# Substitutions in an antibody Fv against a Clostridium DUF3343 protein

The target was a DUF3343 domain-containing protein from Clostridium.

Target sequence: MNYIALFFTHSGAIKYNRFLRGKDIKTETSPIPRKLSSSCGIGVRFYMNENIDEILSEDLEKIYEIKEEDYNLVYQCE

Starting Fv, numbered sequentially along each chain: VH: QVQLVQSGAEVKKPGASVKVSCKASGYTFTSYAMHWVRQAPGQGLEWMGYIFPENGSTKYNEKFRGKATMTSDTSASTAYMELSSLRSDDTAVYYCARRLSTSMYLGYWGQGTTVTVSS VL: DIVMTQSPSTLSASVGDRVTITCKASQDIDDILAWYQQKPGKAPKLLISDATTLQSGVPSRFSGSGSGTEFTLTISSLQPDDFATYFCQQVFSTPYTFGQGTKLEIK

Predicted structure:
Amino acid sequence: MNYIALFFTHSGAIKYNRFLRGKDIKTETSPIPRKLSSSCGIGVRFYMNENIDEILSEDLEKIYEIKEEDYNLVYQCE
Amino acid sequence: QVQLVQSGAEVKKPGASVKVSCKASGYTFTSYAMHWVRQAPGQGLEWMGYIFPENGSTKYNEKFRGKATMTSDTSASTAYMELSSLRSDDTAVYYCARRLSTSMYLGYWGQGTTVTVSS
Amino acid sequence: DIVMTQSPSTLSASVGDRVTITCKASQDIDDILAWYQQKPGKAPKLLISDATTLQSGVPSRFSGSGSGTEFTLTISSLQPDDFATYFCQQVFSTPYTFGQGTKLEIK
């Protein structure tokens, strides 16, 4: 499944990108899609076959699953 | 408003253990890691690690691996740090802390728990 | 581990002085650095986030600068309330190390 992570700050995006790469997960940073909003305009895209629970961290604002042209919210920092 | 309230001061003998609690209120407990920071008398701050209650994951400063054990009880909105095999150089103030909602940095702090280890 | 080195360790100054405290990282940490103020018997207080961003309620006489490996905290006109110990912290990678602290004392 393909995901995009969103952040409160650019430092959160940097830290989370490094966190995923430290787990051997390939990542791509990009501007967030227009359909989505976040406090930081940079997202981290990644692919994962397993439950995302083990890659949740306090750096995250939100994670969406990407299906075709749709985005399904799967995690939100409250 | 966010509040972190720690358990009271402890006096222990060498070889004992101690469990410090940090009760959180005013926010969704599982959304933020709880960090622990040590300050020995007259010394600087040392980051010890965190627990992220959402999934129970922990990260330790290797200096404290085996000394400190971090846990949480989501139903009680409380984080714990246990120190084992206490020595006199474990005497310190221990803080719990949480990041601000708008930054990655520790903006909310407990009042500190003084642990004194004396023979 | 990323070593954070503060200088000076102790600084004596008078009310009204301009004070600069330096923090050096042992490797590039981008701007992922905070400054804290601590008074005796109190928990640290966050002053500056992301090297330069002043926290709400912190007086404008405080400012931060730097990126990469060298960072400064500046107090433009020292006030009596500013006598405290100051710490930098990197949050770039674990362990999230602090500098050893700078004690700012009345001259």

All structures and binding outcomes described here were predicted computationally, and none was measured.

## VH contacts around target E58 and S11

The first variant carried VH R99D. In the starting design, which served as the initial parent, this CDR-H3 arginine lay against target F8 and E58, forming a salt bridge with E58 and a hydrogen bond to its backbone. The predicted consequence was greatly weakened binding. No reliable pose emerged, plausibly because aspartate removed these bonds and brought a negative charge near the glutamate.

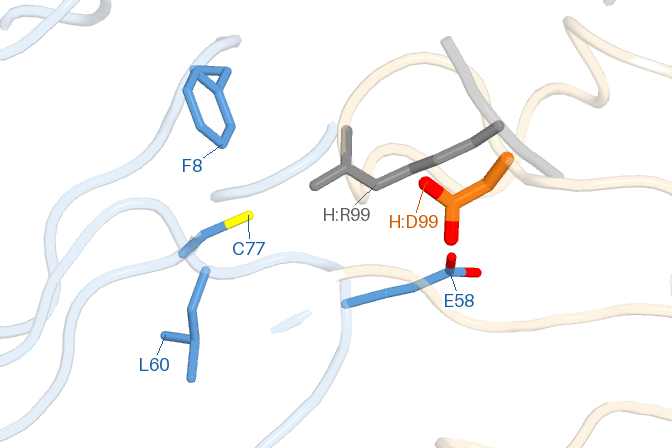
VH R99D overlaid on the parent's pose, with the old side chain in gray, the new one in orange, and target F8, E58, L60 and C77 in blue. In every panel, a dashed line is a polar contact in that particular model; the text counts only contacts that most of the models share.

VH R99I replaced the same partner of target E58 with a branched hydrocarbon. With this substitution, the modelled association deteriorated sharply. The Fv could not be placed with confidence, which suggested that avoiding charge repulsion was not enough and that the arginine's polar bonds mattered.

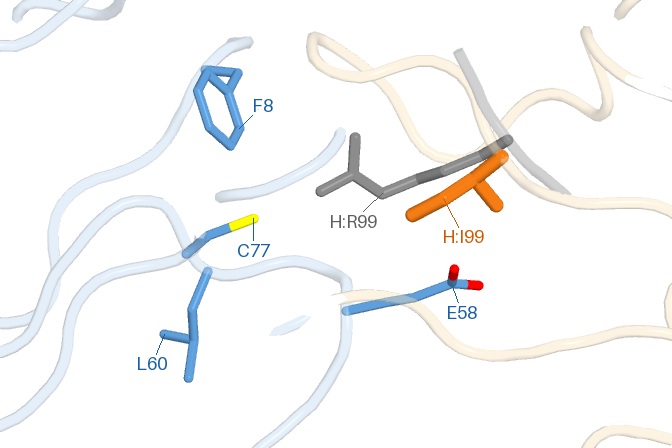
VH R99I overlaid on the parent's pose beside target F8, E58, L60 and C77.

VH N55I changed a CDR-H2 asparagine that hydrogen-bonded to the backbone of target D53 and L56. The predicted outcome was a large loss of affinity. The binding mode became uncertain, probably because an isoleucine side chain cannot satisfy the polar backbone groups of this loop.

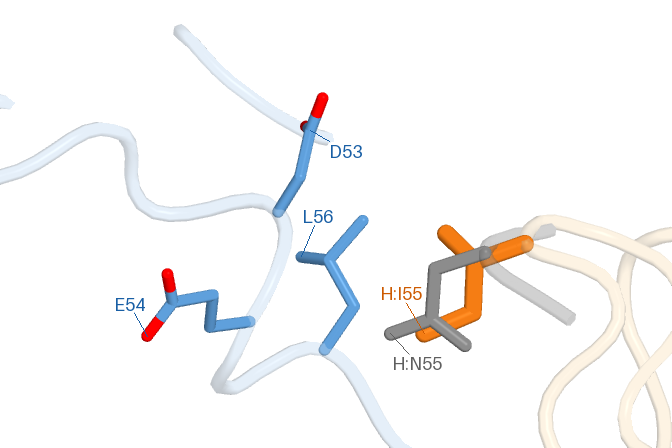
VH N55I with target D53, E54 and L56.

VH M104I altered a CDR-H3 methionine that touched target G12, K15 and D59. Bearing this substitution, the Fv was predicted to bind with about unchanged strength, and the parent was kept. Isoleucine rested against target S11 and K15. Elsewhere, VH S31 and Y32 lost contact with target C77, and VH Y32 lost its hydrogen bond to the backbone of target E78. The interface apparently tolerated this rearrangement.

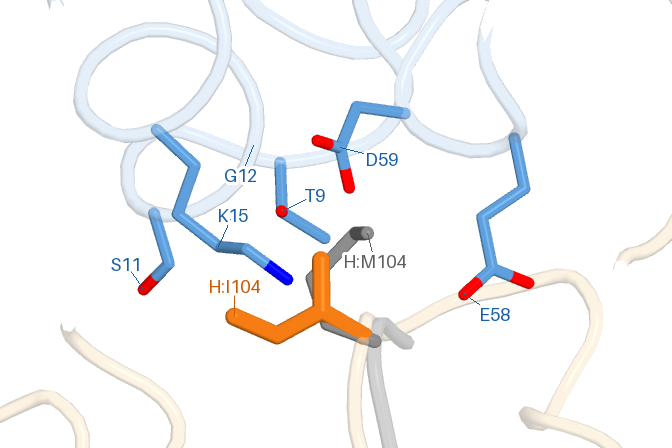
VH M104I among target S11, G12, K15 and D59.

VH Y105L replaced the neighboring tyrosine, which only grazed target S11. Under this substitution, the computed affinity moved downward. No dependable pose was obtained, a result that so marginal a contact did not explain.

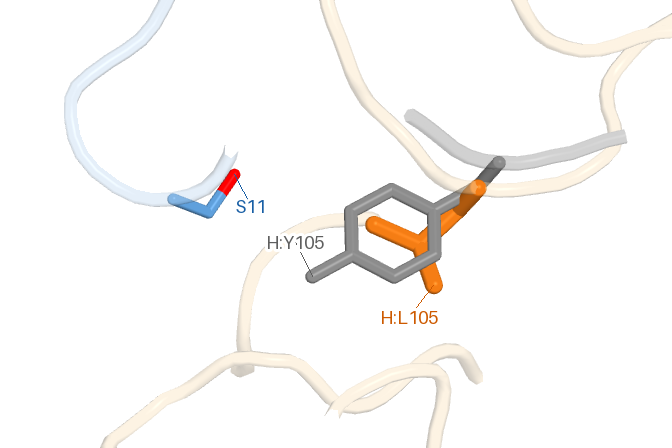
VH Y105L beside target S11.

VH R99V put a small hydrophobic residue in place of the arginine that engaged target F8 and E58. In the predictions, this variant fell far short of the parent. It had no well-defined pose, consistent again with a need for a long, positively charged partner for target E58.

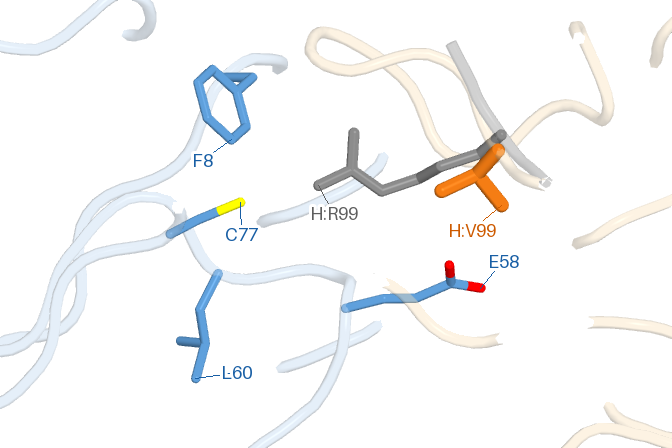
VH R99V overlaid on the parent's pose near target F8, E58, L60 and C77.

VH A33Y enlarged a CDR-H1 alanine that sat against target E58 and hydrogen-bonded to it through its own backbone. The predicted consequence was much weaker binding. No convincing complex was modelled. The ring probably did not fit where the glutamate approached the VH main chain.

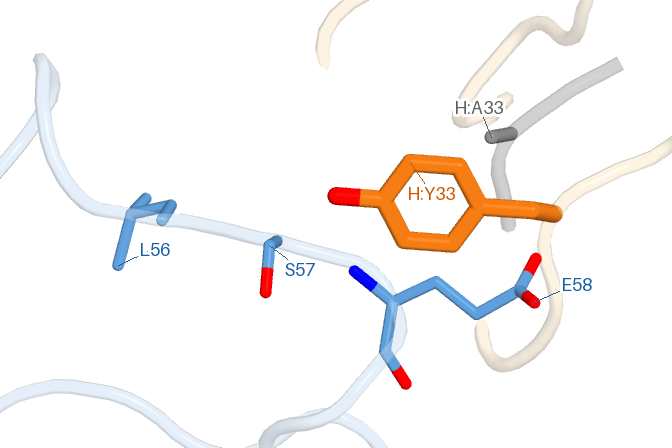
VH A33Y with target L56, S57 and E58.

The next variant combined VH N55V with VL V91W. The asparagine had bonded to the backbone of target D53 and L56, while the backbone of the CDR-L3 valine had bonded to target K15. With this pair, the modelled association deteriorated severely, and the pose was unresolved. Losing the asparagine could have sufficed, given VH N55I, so the effect of the tryptophan remained unknown.

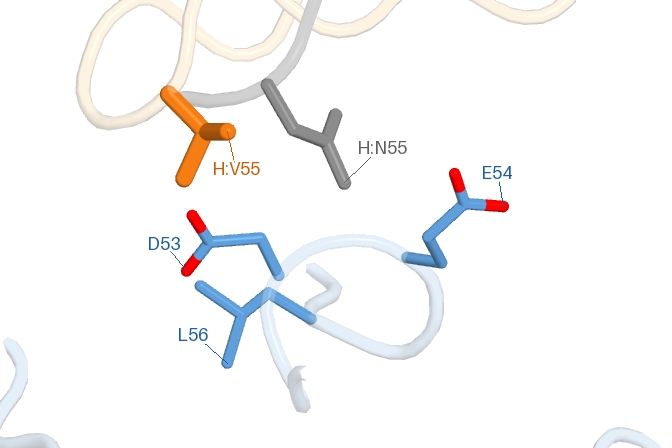
VH N55V with target D53, E54 and L56.

VH M104V shortened the methionine that contacted target G12, K15 and D59. The predicted outcome was a gain of affinity, and this variant became the parent. Valine lay against target S11 and K15, while VH Y32 lost its hydrogen bond to the backbone of target E78. Isoleucine had touched the same residues without benefit, so the local contacts did not explain the gain. The smaller valine may have fitted with less disturbance, since the CDR-H1 contacts with target C77 survived.

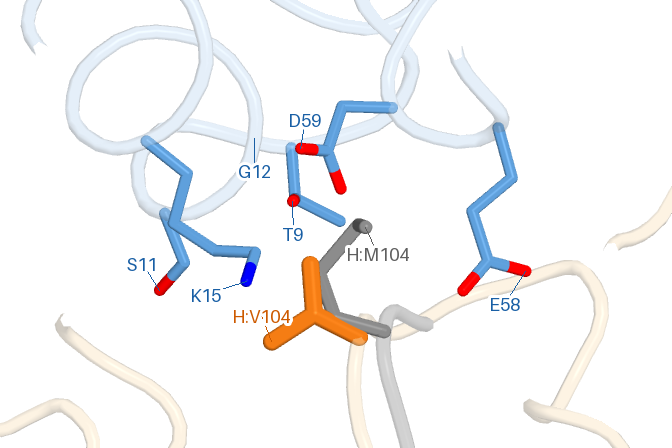
VH M104V among target S11, G12, K15 and D59.

## The surface spanning target L56, E58 and Y75

VH E54Y replaced a CDR-H2 glutamate that, in the new parent, touched target Y75. Bearing this substitution, the Fv was predicted to bind far more strongly, and the change was carried forward alongside VH M104V. Tyrosine contacted both target L56 and Y75. An aromatic ring probably suited this hydrophobic patch better than a carboxylate, which is costly to remove from water.

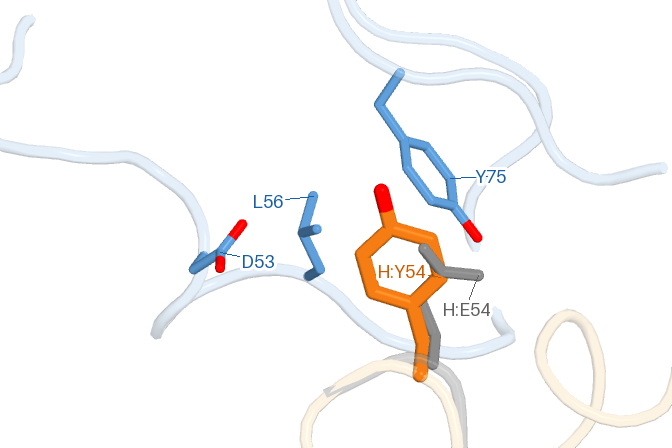
VH E54Y with target D53, L56 and Y75.

VH H35D and VH R99K together changed two partners of target E58: the CDR-H1 histidine that hydrogen-bonded to it and the arginine that formed the salt bridge. Under these substitutions, the computed affinity moved downward. Aspartate placed a like charge close to target E58. Lysine still touched the glutamate but reproduced neither the arginine's polar bonds nor its contact with target F8. Either change could have been responsible.

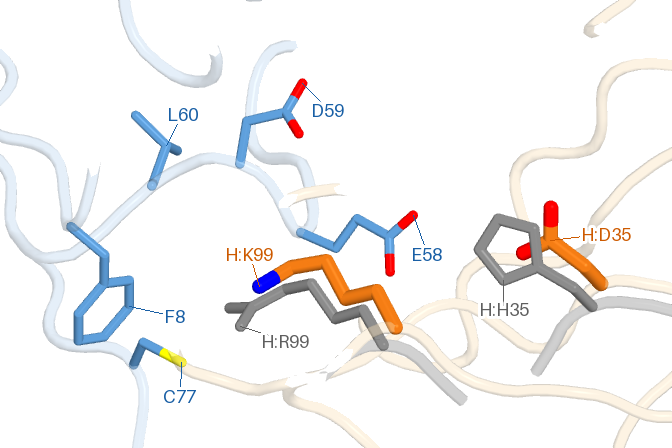
VH H35D and VH R99K with target F8, E58, D59, L60 and C77.

VH H35N exchanged only the histidine bonded to target E58, this time for a neutral amide. The variant underperformed the parent in predicted binding. Asparagine scarcely reached the glutamate, suggesting that polarity was insufficient without the length and geometry to form the hydrogen bond.

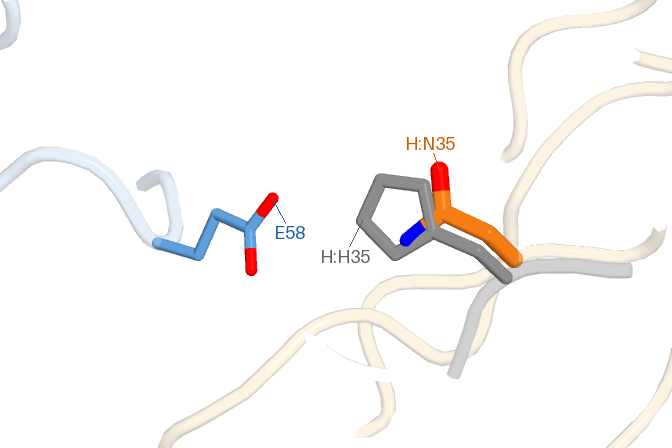
VH H35N beside target E58.

VH F52A was paired with VL Y96H. The CDR-H2 phenylalanine had covered target L56, S57 and E58, and the CDR-L3 tyrosine had hydrogen-bonded to target K15. The predicted consequence was greatly weakened binding, with no trustworthy pose. Loss of the aromatic cover and disruption of the hydrogen bond were both plausible causes, and they could not be separated.

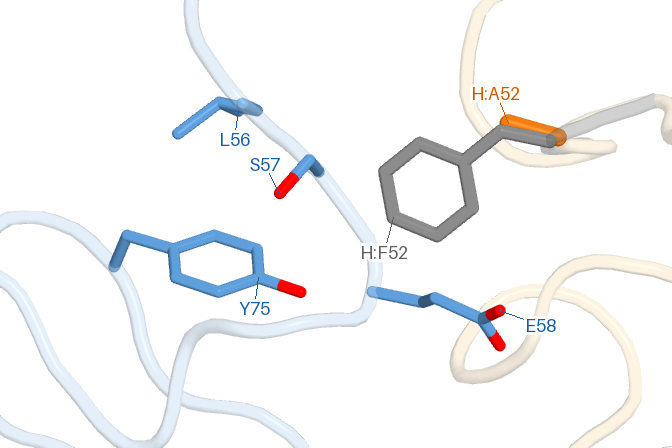
VH F52A overlaid on the parent's pose with target L56, S57, E58 and Y75.

## The target's helix and C-terminal end

VH Y105G removed the CDR-H3 side chain that brushed target S11. With this substitution, the modelled association deteriorated. Glycine made no persistent contact, and the adjacent VH V104 lost its contacts with target S11 and K15. Taken with VH Y105L, this suggested that the tyrosine helped to hold the loop in shape.

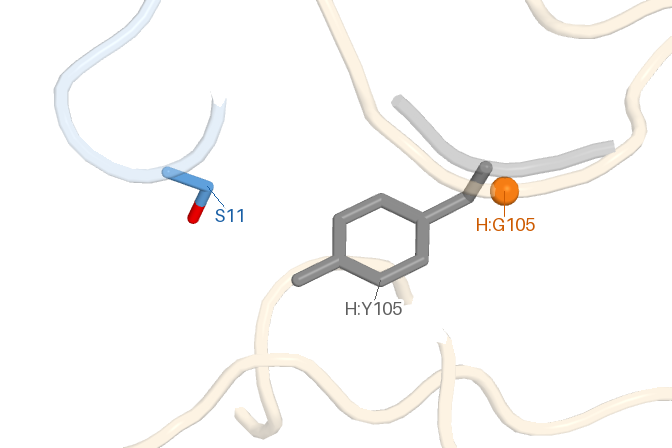
VH Y105G beside target S11.

VH S31D and VH R99N were introduced together. The CDR-H1 serine had hydrogen-bonded to the backbone of target E78, and the arginine had engaged target F8 and E58. The predicted outcome was a large loss of affinity. No reliable pose was found, as with the single substitutions of VH R99. Removal of the arginine could therefore account for the result, although an aspartate near the acidic C terminus may have contributed.

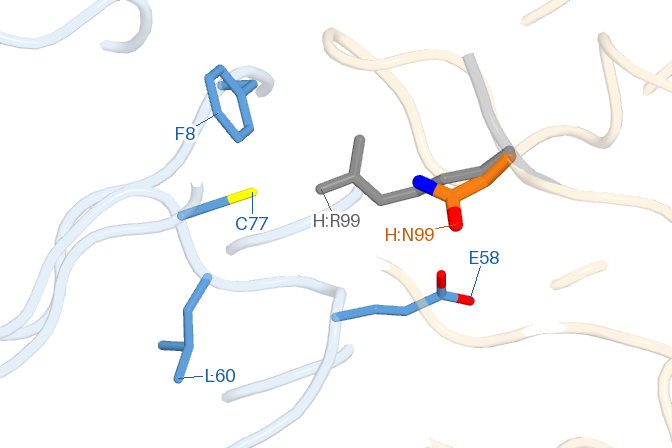
VH R99N overlaid on the parent's pose near target F8, E58, L60 and C77.

VH T28N was combined with VL D30P. The CDR-H1 threonine had rested on target E78, and the CDR-L1 aspartate had made glancing contact with target I14. Bearing both substitutions, the Fv was expected to bind about as strongly as the parent, which was retained. Asparagine only skimmed target E78, and proline had no lasting contact. VL S93 gained a hydrogen bond to target R18, while VH Y32 lost contact with target C77. These small changes may have offset one another.

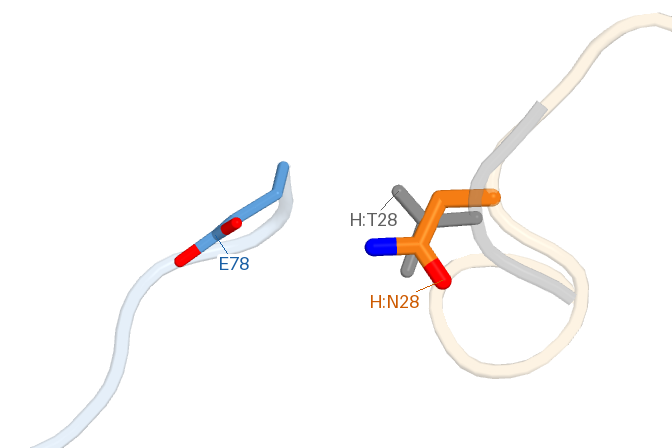
VH T28N beside target E78.

VH S101W and VL S93D replaced serines in CDR-H3 and CDR-L3 that lightly touched target F8 and R18, respectively. The variant outperformed the parent in predicted binding, and both substitutions were kept. VL D93 formed a salt bridge with target R18. VH W101 still hardly touched target F8, but VH T102 now lay against that residue, and VH V104 lost contact with target S11. The new charge pair was a plausible source of the gain, as was the adjustment of CDR-H3, but neither substitution was examined alone.

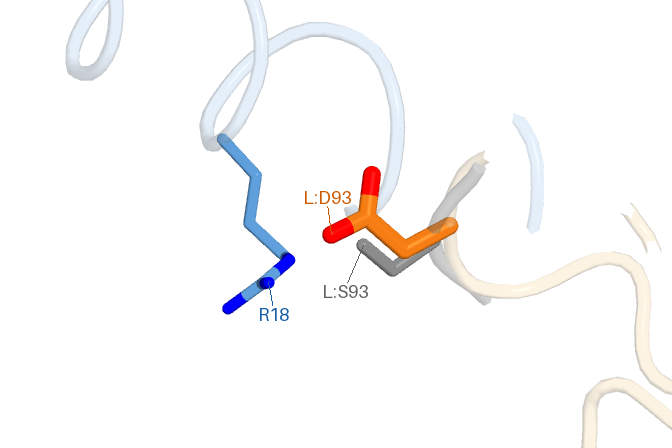
VL S93D beside target R18.

## The interface as a whole

The best design of the series carried VH E54Y, VH S101W, VH M104V and VL S93D. It was predicted to bind far better than the starting Fv, and its interface was modelled with confidence.

Final Fv: VH: QVQLVQSGAEVKKPGASVKVSCKASGYTFTSYAMHWVRQAPGQGLEWMGYIFPYNGSTKYNEKFRGKATMTSDTSASTAYMELSSLRSDDTAVYYCARRLWTSVYLGYWGQGTTVTVSS VL: DIVMTQSPSTLSASVGDRVTITCKASQDIDDILAWYQQKPGKAPKLLISDATTLQSGVPSRFSGSGSGTEFTLTISSLQPDDFATYFCQQVFDTPYTFGQGTKLEIK

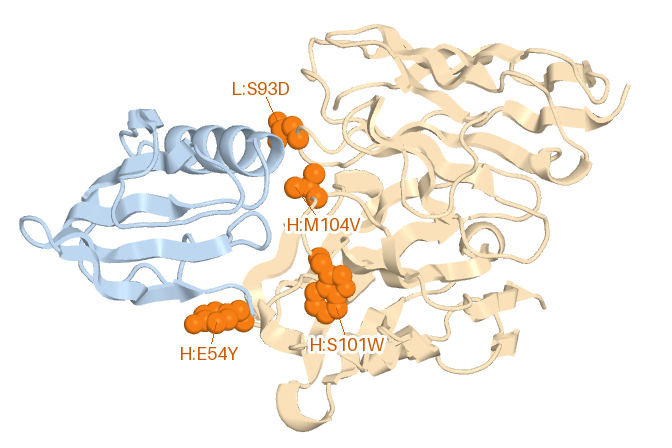
The final complex, with the target in pale blue, the Fv in pale orange and the side chains that differ from the start as orange spheres.

Above all, the predictions favored a close-fitting site for target E58. It consisted of arginine at VH 99 for the salt bridge, histidine at VH 35 for a hydrogen bond, and a small residue at VH 33 that left its backbone accessible. Beside this site, they favored tyrosine at VH 54 against target L56 and Y75, and asparagine at VH 55 to bond with the target backbone. Along the helix, the preferred residues were a compact valine at VH 104 and tyrosine at VH 105, despite the latter's minimal contact. Support for phenylalanine at VH 52, tyrosine at VL 96 opposite target K15, aspartate at VL 93 opposite target R18 and tryptophan at VH 101 was less direct, because it came from paired substitutions.

The predictions disfavored acidic or aliphatic replacements for VH R99, a shorter side chain at VH 35, a bulky ring at VH 33, a hydrophobic residue at VH 55 and removal of the ring at VH 105.